# Designing an antibody Fv against a methylated-DNA--[protein]-cysteine S-methyltransferase

The target was methylated-DNA--[protein]-cysteine S-methyltransferase from the Patescibacteria group.

Target sequence, possibly one domain of the protein: MTSFQKRVYEVVKKIPRGKVLTYKEIAQKIGSPNSARAVGSALNKNYNSKIPCHRVIRSDGKIGKYNRGSKKKINLLKKEGAF

Starting Fv, numbered sequentially along each chain: VH: DVQLQESGPSLVKPSQTLSLTCSVTGDSKSINRLSWIRKFPGNRLEYMGYVTRDGDTGYNPSLKSRISITRDTSKNQYYLDLNSVTTEDTATYYCANLPDDYWGQGTLVTVSA VL: DIVLTQSPATLSVTPGNSVSLSCRASQSDDYFIHWYQQKSHESPRLLIKYDDERVSGIPSRFRGRGRGTRFRLSINSVETEDFGMYFCQQFNIFLPTFGGGTKLEIK

Predicted complex (target, then binder):
């Protein structure tokens, strides 16, 4: 696991239930403000269920319907009160 | 379940602030975010913005400089303030909990000199 | 900004006939669409969520589908209670967007 991945996961694990952060916000918080795409890649590689990757969304608020697990992500966010 | 009801003036003069209240009864704790939507005389709908249970807001960019959405959780009330109104702000205003499909009955606000 | 274009603006139909209402997104990304109905003097009512999931209690004559930027709401054998406005809405975590609406009226 790379140093970059560890920094991403440390920020993401702290996102409370009912809250979200954007990929861009994660990139800024880890000191790599232009790395939003790499943040997304790091989250896709995560197998640790304690990391709430579903709480990270695009800055435009869109969730693509053909992305794997998109309905599951939407349902989790709604259950958690994020929207 | 949850019931939403809008209240406030039905007539506002141009340049004034339009202020509306959304009162929530029933299972008010099930509301995670409260939205304001308006319907213009031509039957067009516009999503205005929201406030969450924790006070986070999001506003339609077309209204961003004029709109404020707030809440008072102790009163189960949510508020819409729209500054510097013109006749083009004449509409029926709804509060809603979306997508759970809870809507108020709507209140018509006319902006006229 | 995404724009949802609904057509036709007005659709006249004799009860018993079937209709299809169109909603087209201005962007090519595949997004979920909800469909709302609003009858005169009523608040909007959710019919279809996430392109094709009928809300509990909505009659089976209402069907939604979407592919790419094109979305449709079909109403088989229109009933007199179906007349009113129909809006598509793009799902968005922050700020959803409504289409301009289609008025379904008696022919």
């Amino acid at each position: 696991m790379t140093s970059f991945q560890k920094r991403v996961y440390e920020v993401v694990k702290k996102i409370p239930r009912g809250k979200v952060l954007t990929y861009k916000e994660i990139a800024q918080k880890i000191g790599s403000p232009n790395s939003a795409r790499a943040v997304g890649s790091a989250l896709n590689k995560n197998y640790n269920s304690k990391i709430p990757c579903h709480r990270v969304i695009r800055s435009d608020g869109k969730i693509g319907k053909y992305n794997r697990g998109s309905k599951k992500k939407i349902n989790l966010l709604k259950k958690e009160g994020a929207f | 379940d949850v019931q939403l009801q809008e209240s406030g003036p039905s007539l506002v003069k141009p340049s004034q602030t339009l202020s509306l209240t959304c009162s929530v009864t029933g299972d008010s704790k099930s509301i995670n975010r409260l939205s304001w939507i308006r319907k213009f005389p031509g039957n067009r709908l516009e999503y205005m913005g929201y406030v969450t249970r924790d006070g986070d807001t999001g506003y339609n960019p077309s209204l961003k400089s004029r709109i404020s959405i707030t809440r008072d959780t102790s009163k189960n009330q949510y508020y819409l303030d729209l500054n510097s109104v013109t006749t083009e702000d004449t509409a029926t205003y709804y509060c809603a909990n979306l997508p759970d499909d809870y809507w108020g009955q709507g209140t018509l606000v006319t902006v006229s000199a | 900004d995404i724009v949802l274009t609904q057509s036709p603006a007005t659709l006249s139909v004799t009860p018993g006939n079937s209709v299809s209402l169109s909603c087209r997104a201005s962007q090519s990304d595949d997004y979920f669409i909800h469909w709302y109905q609003q009858k005169s003097h009523e608040s909007p009512r959710l019919l279809i969520k996430y392109d094709d999931e009928r809300v509990s209690g909505i009659p089976s004559r209402f069907r939604g589908r979407g592919r790419g930027t094109r979305f449709r709401l079909s109403i088989n054998s229109v009933e007199t209670e179906d007349f009113g406005m129909y809006f598509c809405q793009q799902f968005n975590i922050f700020l959803p967007t409504f289409g301009g609406g289609t008025k379904l009226e008696i022919k």

All structures and binding effects here were predicted by computer, and none was measured.

## Around the target's K65 and K19

The first mutant, light-chain D51Y in CDR-L2, ranked far worse than the starting design. D51 had rested against target K65 and formed a salt bridge with it. Tyrosine replaced that short acid with a large, neutral ring, and the complex could no longer be modelled with confidence. The ring may have been too bulky for the site, though this mutant could not separate size from charge.

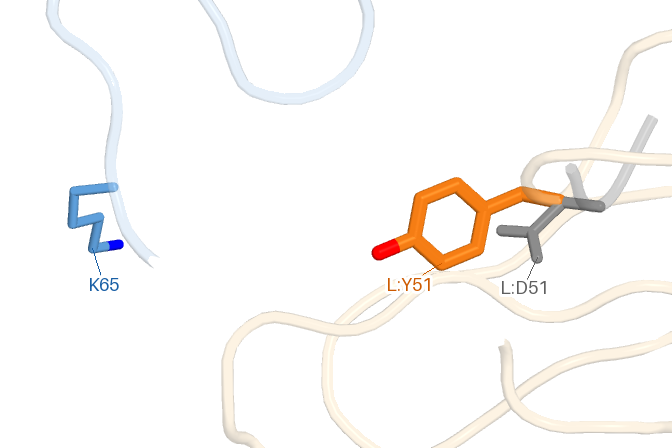
Light-chain D51Y beside target K65, with the old side chain in gray, the new one in orange and target residues in blue. These views use one predicted model apiece and draw its polar contacts as dashes; the text counts only contacts that most of the models share.

Heavy-chain D56W, in CDR-H2, was predicted to bind far more weakly than the starting design. The aspartate had paired with K19, on a target loop. Tryptophan could offer that lysine no opposite charge and needed much more room. Either might have mattered, but there was no reliable structure to show which.

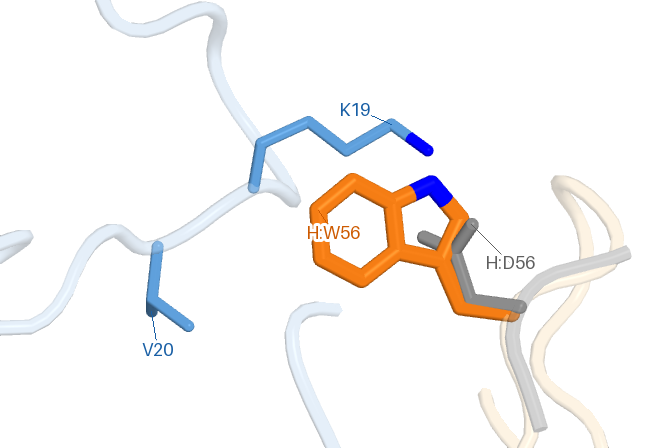
Heavy-chain D56W laid onto the earlier design's pose, with target K19 and V20.

For light-chain D51I + F94E, the predicted effect was strongly negative. Isoleucine removed the salt bridge to target K65, while glutamate took the place of a CDR-L3 ring that had lain against target V20, I57 and G61. Putting a charge on such a nonpolar surface is usually costly. However, the binding geometry was uncertain and neither change could be singled out, so the starting design remained the best so far.

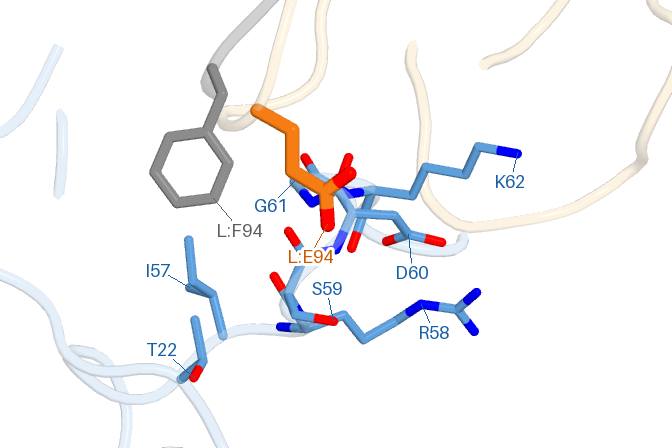
Light-chain F94E laid onto the earlier design's pose, with target T22 and I57 through K62.

## The CDR3 loops and the patch around the target's F83

Heavy-chain P99A + light-chain I93F ranked far better than the starting design. In CDR-H3, P99 had touched target F83. Alanine kept that contact and also met target K78, to which its backbone made a hydrogen bond. In CDR-L3, I93 had sat among target I57, G61, I63 and F83. Phenylalanine gave up I63 but added V20, L77 and A82, preserving the backbone-to-backbone hydrogen bond with G61.

Elsewhere, light-chain D29 reached target K62, and light-chain Y50 formed a hydrogen bond with target N75. Heavy-chain R33 lost its bond to the backbone of target A82, and some packing went too, between heavy-chain D54 and target K19 and between light-chain F94 and target V20. The larger ring plausibly filled the hydrophobic patch more fully, and removing proline may have let CDR-H3 adjust. The credit belonged to the pair, and both changes were carried forward.

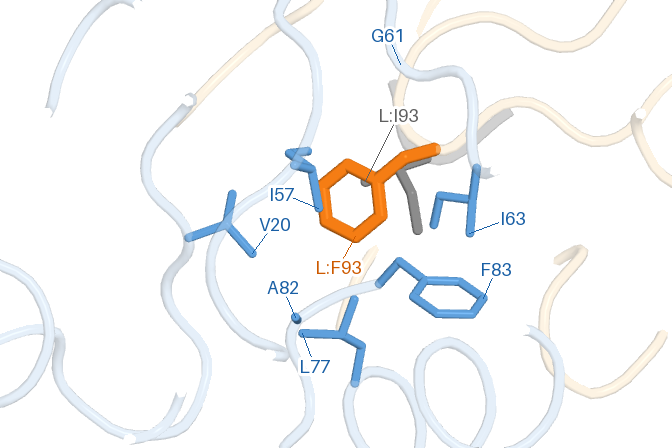
Light-chain I93F among target V20, I57, G61, I63, L77, A82 and F83.

Light-chain F91T + F94I was predicted to impair binding severely relative to this new best design. These two CDR-L3 rings flanked F93, with F91 against target I63, I74 and F83, and F94 against target I57 and G61. No dependable model of the complex emerged. Threonine and isoleucine are both smaller and branch near the backbone, so they probably could not cover the same surface.

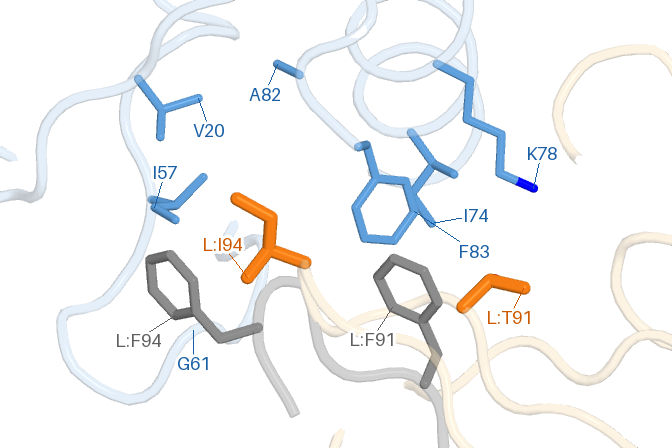
Light-chain F91T + F94I with target V20, I57, G61, I74, K78, A82 and F83.

The next mutant, light-chain F32L + F91L, ranked far below the best design so far. In CDR-L1, F32 had spanned target K65 and the helix residues S70, K71 and I74, whereas leucine reached only G64 and K65. L91 kept all three partners of F91, but heavy-chain A99 lost target F83. Light-chain D30, Y31 and G66 picked up contacts with target G64, K62 and K65, respectively, without making up the difference. Leucine at 91 may have touched the same residues with a poorer fit, although the two changes were not tested apart.

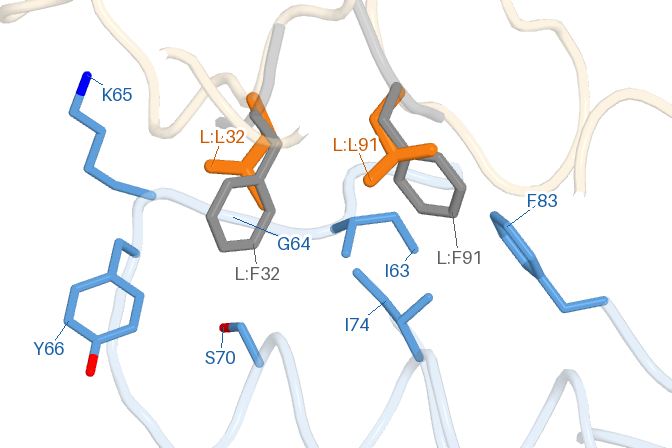
Light-chain F32L + F91L with target I63, G64, K65, Y66, S70, I74 and F83.

Heavy-chain R53E + light-chain F94N had a large negative predicted effect. R53, in CDR-H2, had made no consistent contact with the target, while F94 had covered target I57 and G61. The mutant could not be placed reliably. Trading a ring for a small polar amide offered the more direct explanation, but the charge reversal in the heavy chain might also have contributed.

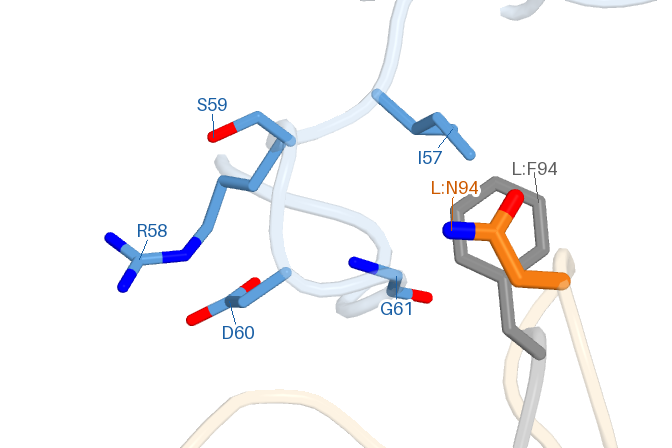
Light-chain F94N beside the target loop from I57 to G61.

With light-chain Y31H + F91I, the Fv was predicted to bind much more weakly. Y31, in CDR-L1, had leaned on target K62, which histidine only grazed. I91 retained target F83 but lost I63 and I74. Heavy-chain R33 regained its hydrogen bond to target A82, yet CDR-H3 lost both its bonds to target K78, from A99 and D100, along with the contact between A99 and target F83. This suggested that the ring at 91 might help seat the neighboring heavy-chain loop as well.

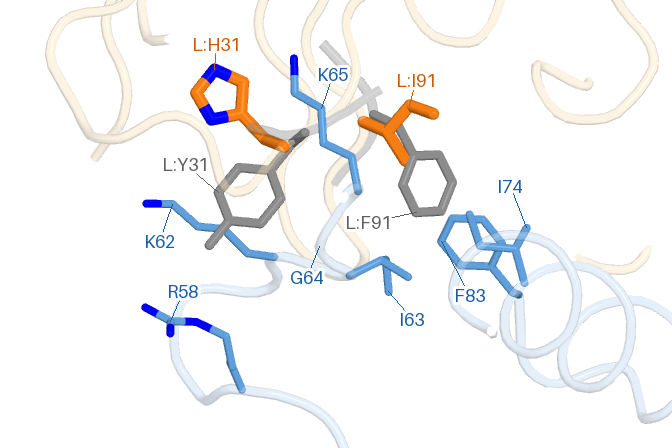
Light-chain Y31H + F91I with target R58, K62 through K65, I74 and F83.

Light-chain Y31I + F93G ranked far worse than the best design so far. Isoleucine replaced the ring lying on target K62, and glycine deleted the side chain that had reached target V20, I57, G61, L77, A82 and F83. The predicted arrangement was too uncertain to read. Emptying that hydrophobic patch and loosening the CDR-L3 backbone seemed the likelier cause, though it was not isolated.

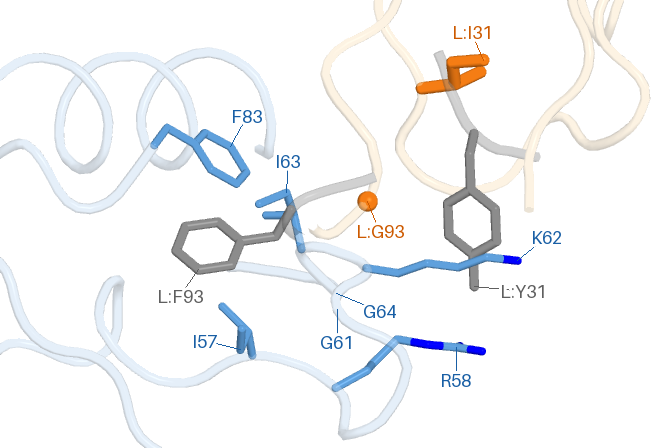
Light-chain Y31I + F93G with target I57, R58, G61 through G64 and F83.

## The light chain along the target's K62, K65 and helix

Light-chain Y31R + D51N was predicted to improve binding over the best design so far. Arginine replaced the tyrosine's packing on target K62 with a positive charge close to that lysine. Asparagine gave up the salt bridge to target K65 and found no lasting partner. Both would ordinarily count as losses, so the contacts did not explain the gain. The result did show that the salt bridge was dispensable in this combination, and hinted that shape had mattered more than charge in the earlier changes at 51. Both changes were kept.

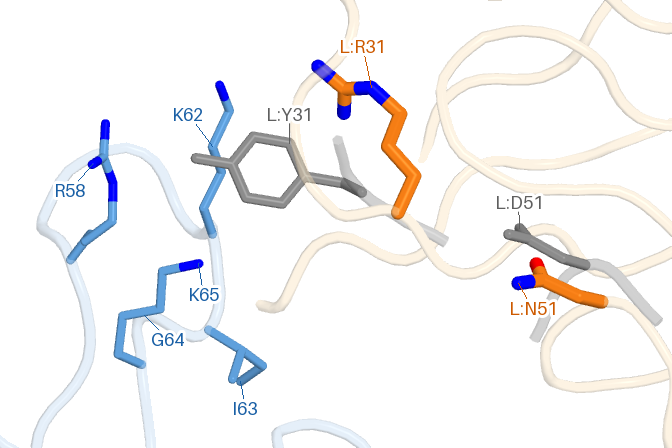
Light-chain Y31R + D51N with target R58 and K62 through K65.

Light-chain F32S + Y50G ranked about level with that design. F32 had lain on target S70, K71 and I74, and Y50, in CDR-L2, had touched K71 and I74 and hydrogen-bonded to N75. Neither small replacement held a contact, and light-chain F91 lost target I74. Meanwhile, light-chain Q27 and S28 engaged target K62, and light-chain D30 formed a hydrogen bond with target S70, which may have compensated.

The two rings on the helix were therefore not essential to the prediction, which made F91L the stronger suspect in the earlier F32L + F91L mutant. With no gain, the changes were not carried forward.

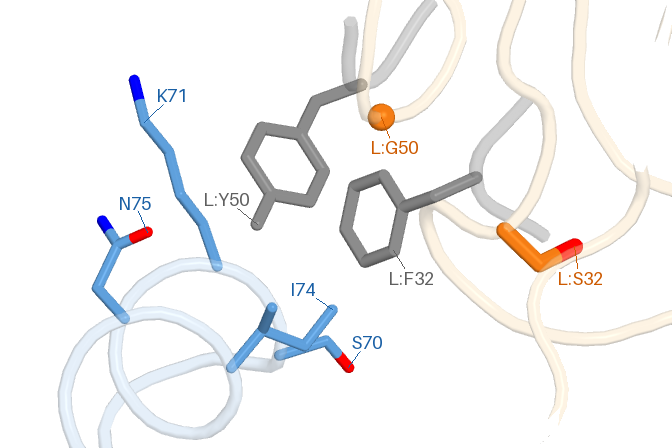
Light-chain F32S + Y50G beside target S70, K71, I74 and N75.

## The heavy chain's CDR-H3 and CDR-H2

For heavy-chain A99D + light-chain R31W, the predicted effect was negative. D99 kept the alanine's backbone hydrogen bond to target K78 and its contact with target F83. W31 restored packing on target K62 and removed the neighboring like charge. At the helix, light-chain Y50 lost target K71 and N75, while light-chain E53 came to rest on K71. An acid may have suited the F83 ring less well than a methyl group did, but the cost could have come from either change.

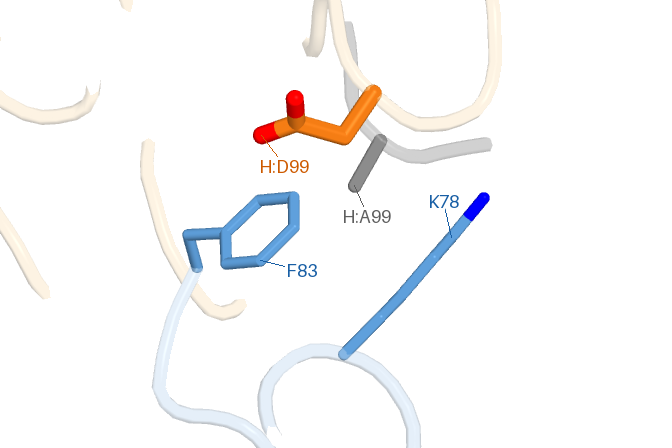
Heavy-chain A99D with target K78 and F83.

Heavy-chain G58Y, in CDR-H2, was predicted to bind more tightly than the best design so far. Neither the glycine nor the tyrosine was in sustained contact with the target. Any benefit was presumably indirect, perhaps from a stiffer backbone or better packing within the Fv. This mutant became the best design so far.

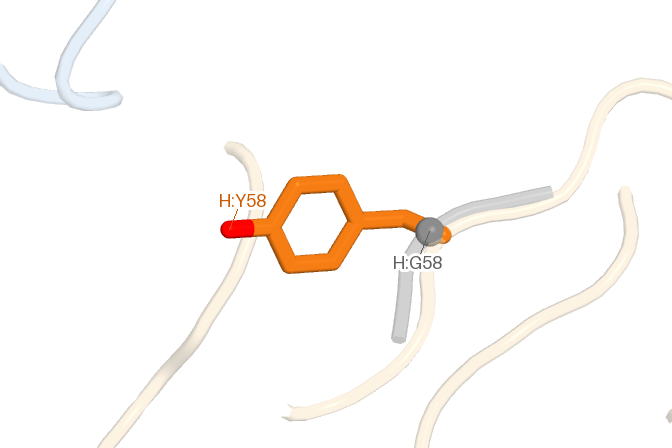
Heavy-chain G58Y, with no target residue near enough to be drawn.

Heavy-chain A99G ranked worse than the design carrying Y58. Glycine preserved the backbone hydrogen bond to target K78 but lost the contact with target F83. Because this was a single change, it pointed to the value of the alanine's methyl group, whether in touching the ring or in restraining CDR-H3.

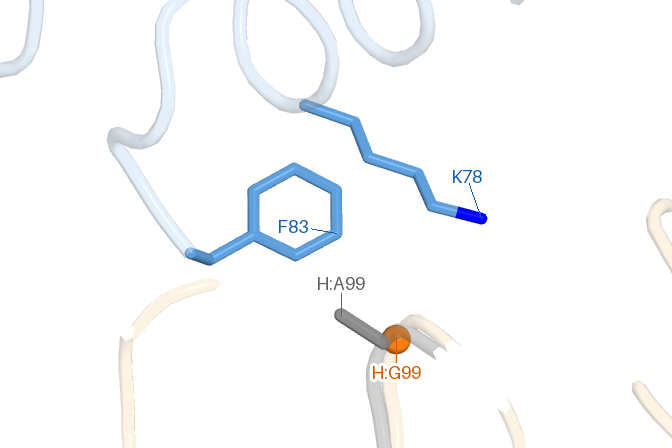
Heavy-chain A99G with target K78 and F83.

## Around the target's K19, K62 and I74

Heavy-chain D56I + light-chain D29W was predicted to impair binding greatly. By then, D56 made only a glancing contact with target K19, whereas D29, in CDR-L1, formed a salt bridge with target K62. Neither hydrophobic replacement engaged the target. The broken salt bridge was the more evident loss, although D56I could not be cleared.

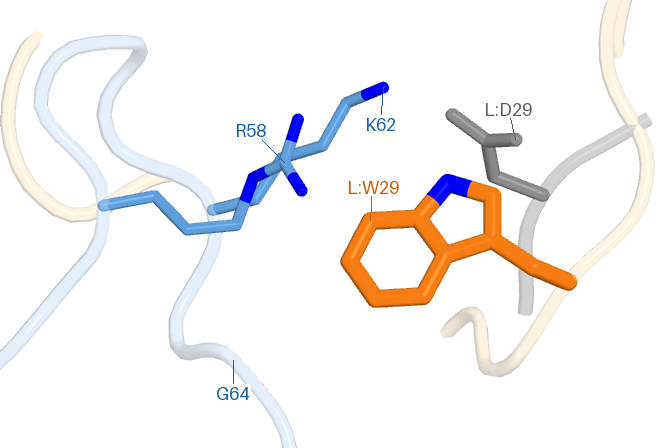
Light-chain D29W with target R58, K62 and G64.

On its own, light-chain D29N ranked far worse than the best design so far. Asparagine has nearly the shape of aspartate but no charge. The salt bridge to target K62 disappeared, no contact replaced it, and the Fv shifted on the target. Together with the preceding mutant, this suggested that a negative charge at 29 helped hold the Fv in position, perhaps partly by offsetting light-chain R31 near the same lysine.

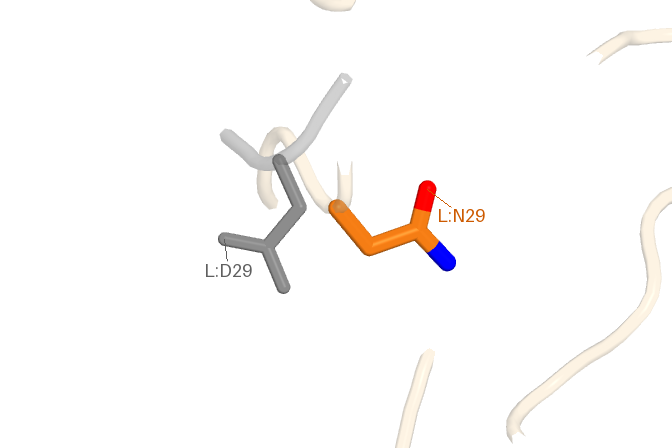
Light-chain D29N, with the old binder laid onto the new pose and no target residue near enough to be drawn.

Light-chain F91Y, in CDR-L3, was predicted to bind far more weakly. Tyrosine touched the same target residues as phenylalanine, I63, I74 and F83, so the contacts alone did not account for the drop. The added hydroxyl may have been crowded or left without a partner in these nonpolar surroundings. Along with the mutants carrying threonine, leucine and isoleucine here, it suggested a site closely fitted to phenylalanine.

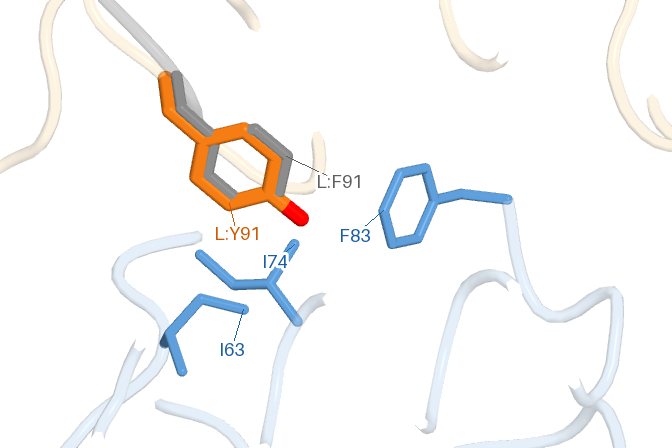
Light-chain F91Y with target I63, I74 and F83.

## What this target wants from a binder

The best design overall carried heavy-chain G58Y + P99A and light-chain Y31R + D51N + I93F. It ranked far better than the starting design, and its interface was predicted with confidence.

Final sequence: VH: DVQLQESGPSLVKPSQTLSLTCSVTGDSKSINRLSWIRKFPGNRLEYMGYVTRDGDTYYNPSLKSRISITRDTSKNQYYLDLNSVTTEDTATYYCANLADDYWGQGTLVTVSA VL: DIVLTQSPATLSVTPGNSVSLSCRASQSDDRFIHWYQQKSHESPRLLIKYNDERVSGIPSRFRGRGRGTRFRLSINSVETEDFGMYFCQQFNFFLPTFGGGTKLEIK

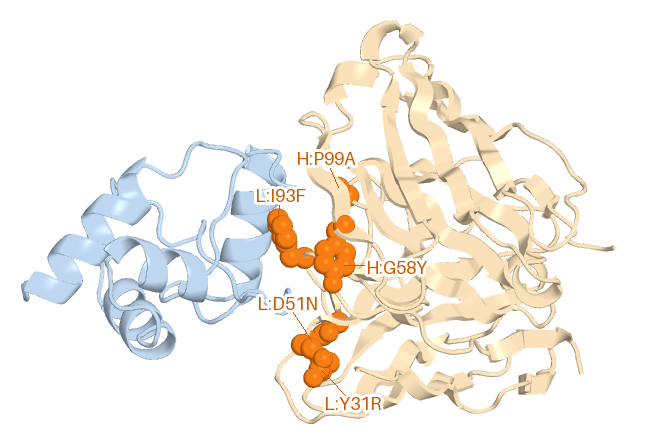
The whole final complex, with the target in pale blue, the binder in pale orange and side chains that differ from the start as orange spheres.

The predictions favored a hydrophobic center built from three light-chain phenylalanines. F91 lay on target I63, I74 and F83, F93 spanned target V20, I57, G61, A82 and F83, and F94 covered target I57 and G61. Backbone hydrogen bonds from F93 to target G61 and from heavy-chain A99 to target K78 accompanied this packing, and alanine at 99 was preferred to glycine.

Around that center, the predictions favored acids facing the target's lysines. The clearest case was light-chain D29 at target K62. Heavy-chain D54 and D100 and light-chain E53 also paired with target K19, K78 and K71, respectively, but were never changed. There was more freedom at light-chain F32 and Y50, and the salt bridge to target K65 was not required. Heavy-chain Y58 and the light-chain pair R31 and N51 were favored for reasons the contacts did not reveal.

The predictions argued against neutralizing light-chain D29, adding even a hydroxyl to light-chain F91, or putting tyrosine at light-chain 51 or tryptophan at heavy-chain 56. Every mutant that shrank one of the three CDR-L3 rings also ranked far worse, though each carried a second change.